Researcher: The site on this YlbE-like protein from Bacillaceae poses a mixed chemical problem. Its helices display nonpolar and aromatic side chains beside arginines and lysines, so an antibody Fv has to cover greasy surface while accommodating positive charge.

The target sequence is: MRKDVMEQLRTNKELIEFVRAQPHWYRKLSRDPRDIYSAQIAALHHFEKTIPHKVQKFSNNVQMASMMMHMFSSMNSQS

The starting Fv is: VH: EVQLVQSGPELKKPGASVKVSCKASGYNFTLYMINWVRQAPGQGLEWMGWILEFTDGSTYADDFKGRFVFSLDTSVSTAYLQISSLKAEDTAVYYCERDGGTDNWGQGTLVTVSS VL: DIQVTQSPSSLSASVGDRVTITCITSTDIDNDLNWYQQKPGKVPKLLISGASTLQPGVPSRFSGSGSGTDFTLTISSLQPEDVATYYCLQDLNDPLTFGQGTKVEIK

Modelled complex:
């Protein structure tokens, strides 16, 4: 599992709750870290149906994690 | 290299218990599911369930709820399958498998239950 | 639970023959289907993941196709070392479900 995907799962309580409810997303993320984007979209859709008051918090956490992943990728590619 | 090394064959009487071990090496043990798969003699593969340290989660297929218990010991990177109240129908090879985008199976553990 | 029906249960073919094995699922599983090979006395080996992705080291005569509910494993030219039992596995939803297997033999 890629380290940045692991950090999102460790720090995003809503995302880890989603993969606990949907174990196949954990299997997908273990196999291909690019599936994090599909997992985030699926989690957002799930929360819109089940706990809509958490949608904004989840979207903010996803945007923050995406910014951090982009920064890490840019830093790594400049070495 | 990723390796899963299982404990040796077991011969048990009905009503006894058995604990199969699956020692993992070559990867971060806590980040990948361990699946358990059963194969009775001359039969197909049967998924039993999984356990995962990272999410503190597990799932059992319906036929394996009750007498079958998965556990982990992260200090020795080892997964366990415990079967209590053994029945003759539990006679099978039990495999552990790492489910995380690679093809990594233990060698299998034959459990034989006979009177 | 997602049911997986694999056919045929056994087949016998000559070296060089094209062999096809099918799995049909009770619900749409997109492409979340894997194919395994198990030679006698050996552990299962993953051949194909995600319906069509050939695993490293697997000969190119193996291919997978399909999506949704209908999936096929093809061996384009059967070789003696391909004598094995083949299983499909759906890994979309728990409980994960194996097909019952297809035993492939040489005539």

Numbering runs sequentially along each chain, without an antibody scheme. How do the partners meet?

Modeller: Every complex here is a computed model, and every binding outcome is a prediction drawn from it, not a measurement. VH supplies most of the nonpolar contact: its L31, M33, W50, L52 and F54 cover a target surface that includes M6, L9, I16, P23 and Y26. VH D99 and VL D32, D91 and D94 form salt bridges with the target's basic cluster of R27, K28 and R31.

Researcher: What does the first step, VL L92Y in CDR-L3, do?

Modeller: Predicted affinity is about the same, so the parent sequence keeps leucine. That residue lies against target H24 and hydrogen-bonds to it through its backbone. Tyrosine only grazes H24 and lacks the bond, which suggests this contact contributes little.

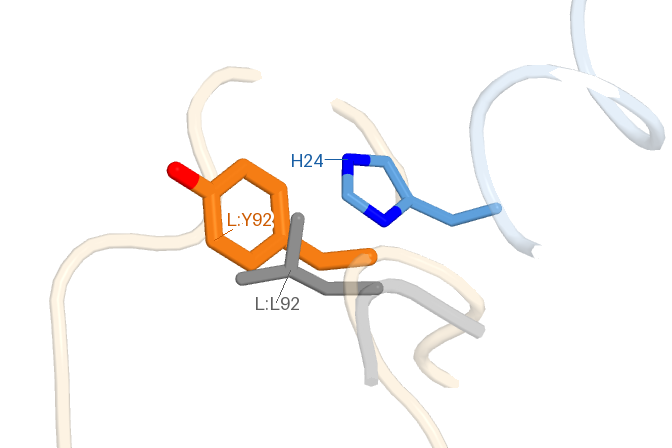
VL L92Y beside target H24, with the old side chain in gray, the new one in orange and the target in blue. Here and below, any dashes link polar atoms that lie close in one sampled model; the text goes by what most predictions agree on, which may be fewer bonds.

Researcher: And an acid at that position, VL L92E?

Modeller: Predicted affinity hardly moves, and the mutation is not kept. Glutamate preserves the backbone hydrogen bond to target H24 but gives up the packing. It gains no salt bridge, despite the basic residues elsewhere on this site.

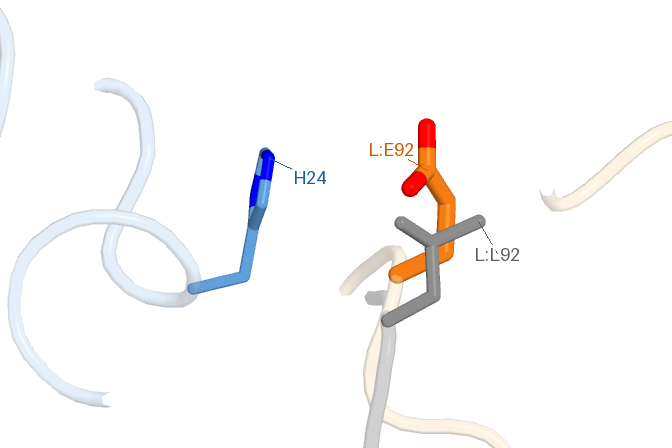
VL L92E, shown with target H24.

Researcher: What happens with VH M33L in CDR-H1?

Modeller: Predicted affinity decreases, so methionine stays. It rests against target P23, Y26 and R27, whereas the leucine variant cannot be placed reliably. A flexible, unbranched chain may fit among those residues better than a branched one, but there is no dependable geometry to confirm that.

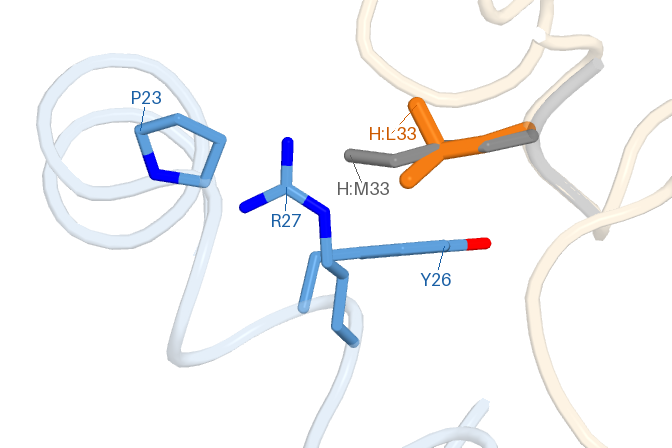
VH M33L with target P23, Y26 and R27.

Researcher: How does VH T55L in CDR-H2 fare?

Modeller: Predicted affinity rises, and the mutation enters the parent sequence. Threonine contacts target R20 and Y26, with a backbone hydrogen bond to R20. Leucine retains all of this and also reaches target I16 and V19, so it probably buries more nonpolar helix surface. Elsewhere, a hydrogen bond appears between the backbones of VH G101 and target S30, and it may contribute too.

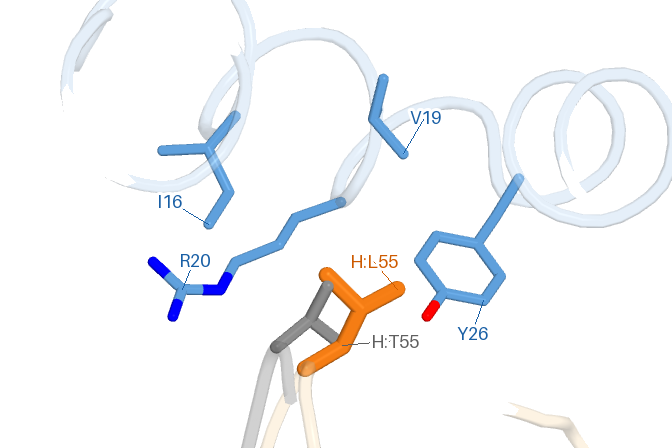
VH T55L among target I16, V19, R20 and Y26.

Researcher: What about its neighbour, with VH F54N?

Modeller: That gives a large predicted loss and is dropped. In the parent sequence, the phenylalanine ring lies against target M6, L9, R10, I16 and Y26. The asparagine variant has no trustworthy pose, so its contacts are unknown. A small polar amide is presumably a poor substitute for a broad ring on this mostly nonpolar patch.

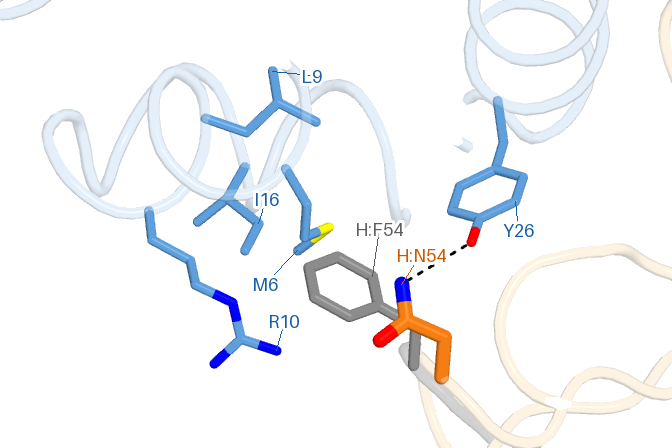
VH F54N with target M6, L9, R10, I16 and Y26.

Researcher: And a long, charged side chain there, VH F54R?

Modeller: Predicted affinity falls sharply, and phenylalanine remains. Of the ring's packing partners, arginine keeps only target M6, and it brings positive charge close to target R10. The hydrogen bonds from VH Y32 to target M1 and from VH L55 to target R20 also disappear. New contacts from VH L31 and Y32 near the target's N-terminus apparently cannot compensate. Repulsion may add to the damage, but both replacements at this position point to a need for nonpolar bulk.

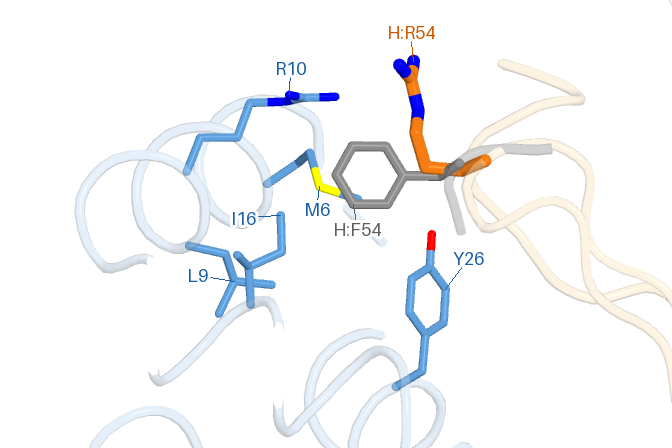
VH F54R with target M6, L9, R10, I16 and Y26.

Researcher: Back in CDR-L3, what comes of VL L92I?

Modeller: There is no appreciable change in predicted affinity, so the parent sequence stands. Isoleucine holds the backbone hydrogen bond to target H24 without leucine's packing, and the backbone of VL D91 gains a hydrogen bond to target R27. With aromatic, acidic and aliphatic replacements all tolerated, this side chain seems to matter little.

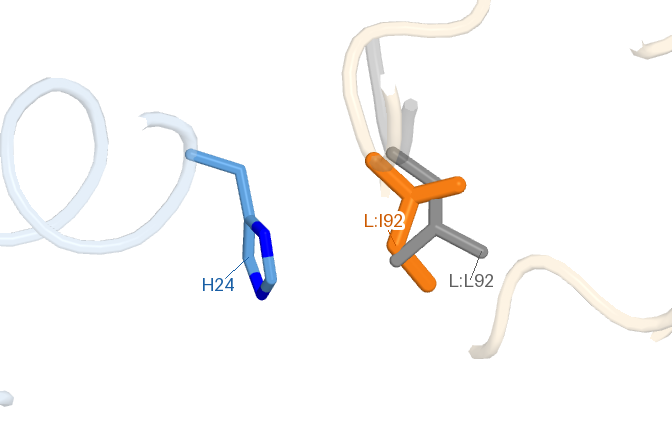
VL L92I next to target H24.

Researcher: What does VH L55V do?

Modeller: It is expected to reduce affinity, so leucine is retained. Valine still touches target I16, V19 and R20 and keeps the backbone hydrogen bond, but it no longer reaches Y26. VH Y32 also loses its hydrogen bond to target M1, while VH N28 picks up target M75 and VH L31 picks up target M71 and M75. The shorter reach may explain the result, though these wider shifts make the cause uncertain.

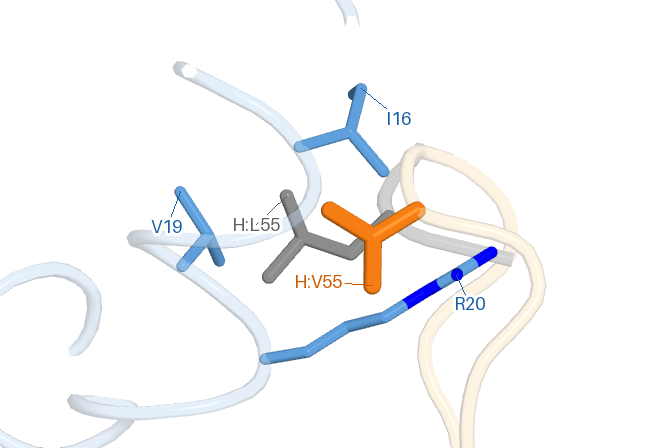
VH L55V with target I16, V19 and R20, with the old binder superimposed on the new pose.

Researcher: How about VL D91N in CDR-L3?

Modeller: Predicted affinity is lower, and aspartate stays. Its salt bridge with target R31 gives way to a hydrogen bond from asparagine to target R27. The two side chains are nearly the same size, so the likely cost is the missing charge beside the target's arginines.

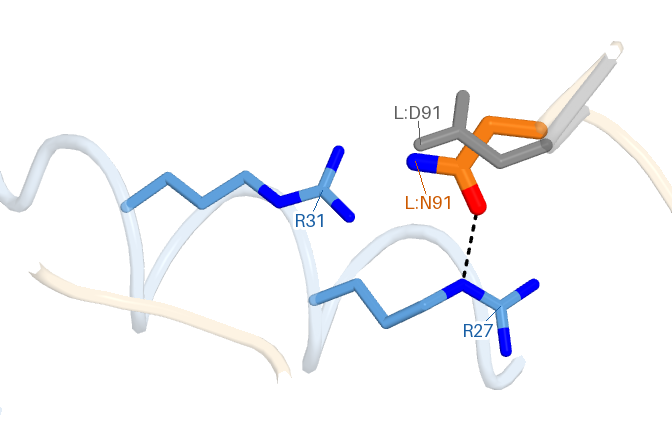
VL D91N with target R27 and R31.

Researcher: What is the result of VH L52W in CDR-H2?

Modeller: Predicted affinity decreases steeply, and the mutation is discarded. Leucine sits against target Y26, while the tryptophan variant yields no reliable arrangement. The indole may be too large for the space, although that is an inference from size alone.

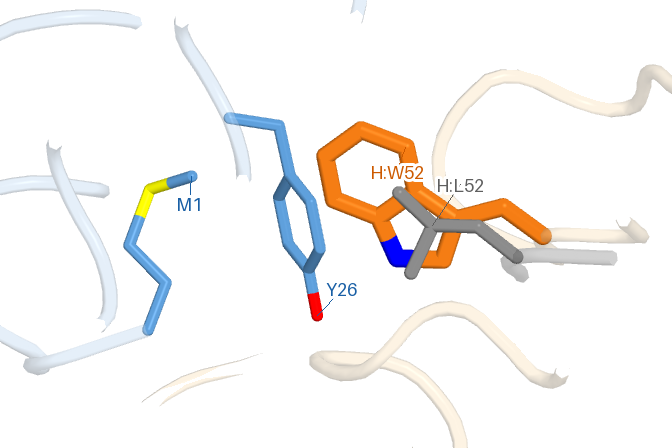
VH L52W with target M1 and Y26.

Researcher: And the swap of isomers, VH L55I?

Modeller: Predicted affinity is much lower, so the parent sequence keeps leucine. Isoleucine maintains contact with target V19, R20 and Y26, along with the backbone hydrogen bond, but misses I16. Threonine, valine and isoleucine all branch at the beta carbon and all trail leucine, whose more distant branch may let it span target I16 and Y26 together. The contacts do not explain why isoleucine's penalty is so large.

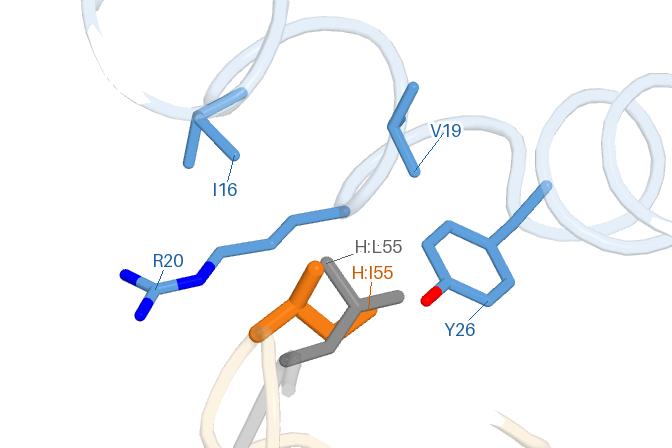
VH L55I among target I16, V19, R20 and Y26.

Researcher: Moving to CDR-H3, what does VH G101E do?

Modeller: Predicted affinity increases, and this step is carried forward. Glycine offers just its backbone hydrogen bond to the backbone of target S30. Glutamate keeps that and adds a side-chain hydrogen bond to the backbone of target M1, plausibly anchoring the start of the target chain. VH Y32 also gains packing against target M1, and the VL D91 backbone bonds to target R27, so the benefit may be distributed.

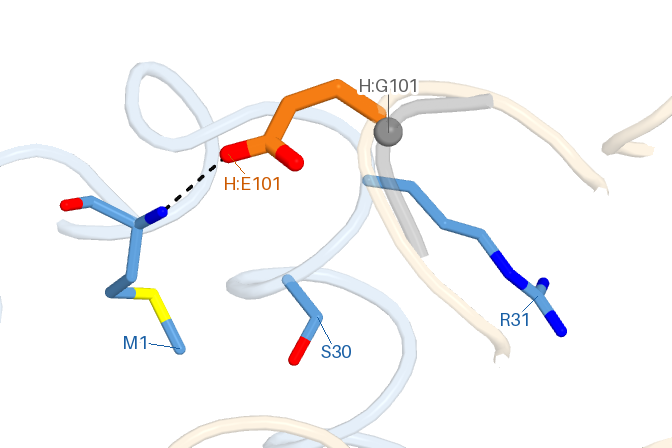
VH G101E with target M1, S30 and R31.

Researcher: What follows from VL L96V in CDR-L3?

Modeller: Predicted affinity holds roughly level, and the parent sequence is unchanged. Leucine leans on target R27, which the shorter valine scarcely reaches. That particular packing appears dispensable.

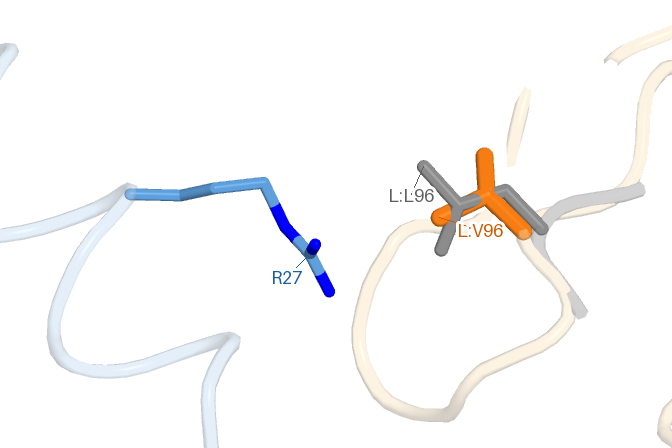
VL L96V beside target R27.

Researcher: How does VH M33P in CDR-H1 turn out?

Modeller: It is expected to reduce affinity greatly and is not adopted. Methionine at this stage contacts target Y26 and R27, and proline reaches only Y26. VH L55 loses both its packing and its hydrogen bond with target R20. VH D99 shifts its packing from target R27 to R31, and VL D91 gains a salt bridge with target R27. Proline's constrained backbone may disturb the loop, and taken with the leucine result, this suggests that methionine's length and flexibility matter.

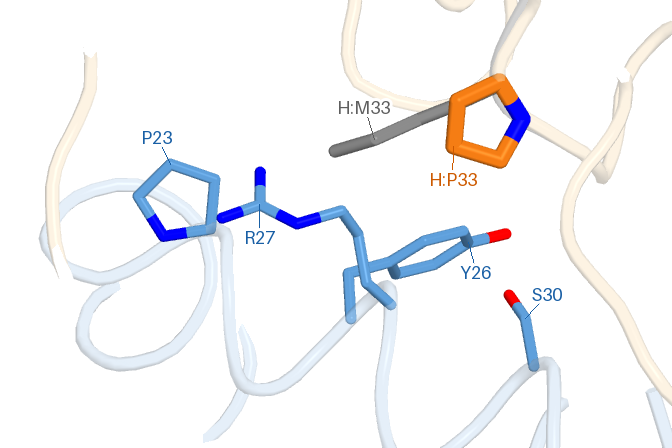
VH M33P with target P23, Y26, R27 and S30.

Researcher: In the same loop, what about VH L31W?

Modeller: This is a predicted gain, and it joins the parent sequence. Leucine touches target M6 and makes a backbone hydrogen bond to target Y26. Tryptophan preserves both and extends over target M1 and K3. Its broad ring probably covers more of the methionines and the hydrocarbon part of the lysine, outweighing the packing that VH D99 loses with target R27.

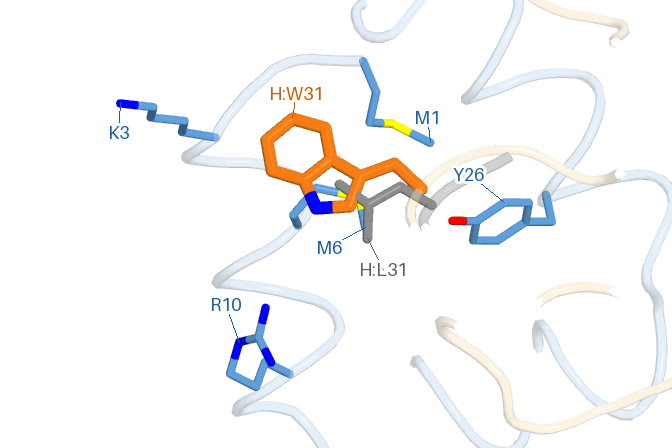
VH L31W with target M1, K3, M6, R10 and Y26.

Researcher: Which design comes out best overall?

Modeller: The one carrying VH L31W/T55L/G101E, with VL unchanged. Its predicted affinity is far higher than that of the starting Fv, and its interface is modelled with confidence.

Its sequence is: VH: EVQLVQSGPELKKPGASVKVSCKASGYNFTWYMINWVRQAPGQGLEWMGWILEFLDGSTYADDFKGRFVFSLDTSVSTAYLQISSLKAEDTAVYYCERDGETDNWGQGTLVTVSS VL: DIQVTQSPSSLSASVGDRVTITCITSTDIDNDLNWYQQKPGKVPKLLISGASTLQPGVPSRFSGSGSGTDFTLTISSLQPEDVATYYCLQDLNDPLTFGQGTKVEIK

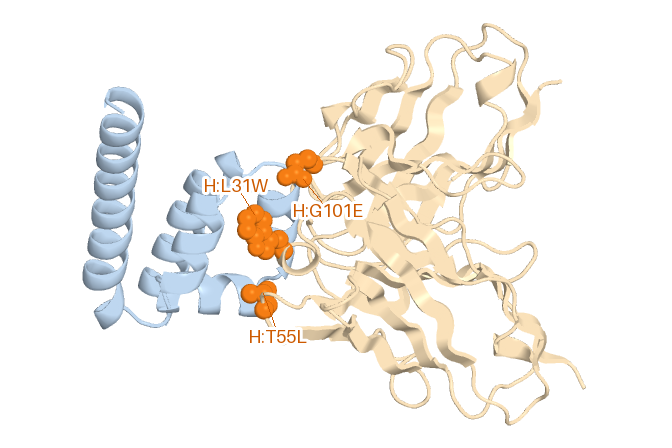
The whole final complex, with the target in pale blue, the binder in pale orange and the side chains of VH L31W/T55L/G101E as orange spheres.

Researcher: So what does this target want from a binder?

Modeller: The predictions favor a closely fitted nonpolar core around target Y26 and the neighbouring helical surface. That means phenylalanine at VH 54, flexible methionine at VH 33, leucine at VH 52, and leucine at VH 55 to reach both target I16 and Y26. Toward the target's N-terminus, they favor a broad aromatic at VH 31 and a glutamate at VH 101 that can bond to the backbone of target M1.

They also favor negative charge at VL 91, facing target R31. VH D99, VL D32 and VL D94 pair with target R31, K28 and R27 respectively, though no step tests them. VL 92 and VL 96 tolerate the replacements tried, with no predicted benefit.

The changes to avoid are polar or positive side chains at VH 54, beta branching at VH 55, tryptophan's bulk at VH 52, leucine or proline at VH 33, and neutralizing VL 91. Shape appears to count as much as hydrophobicity: the same leucine-to-tryptophan mutation brings a predicted gain at VH 31 and a large predicted loss at VH 52.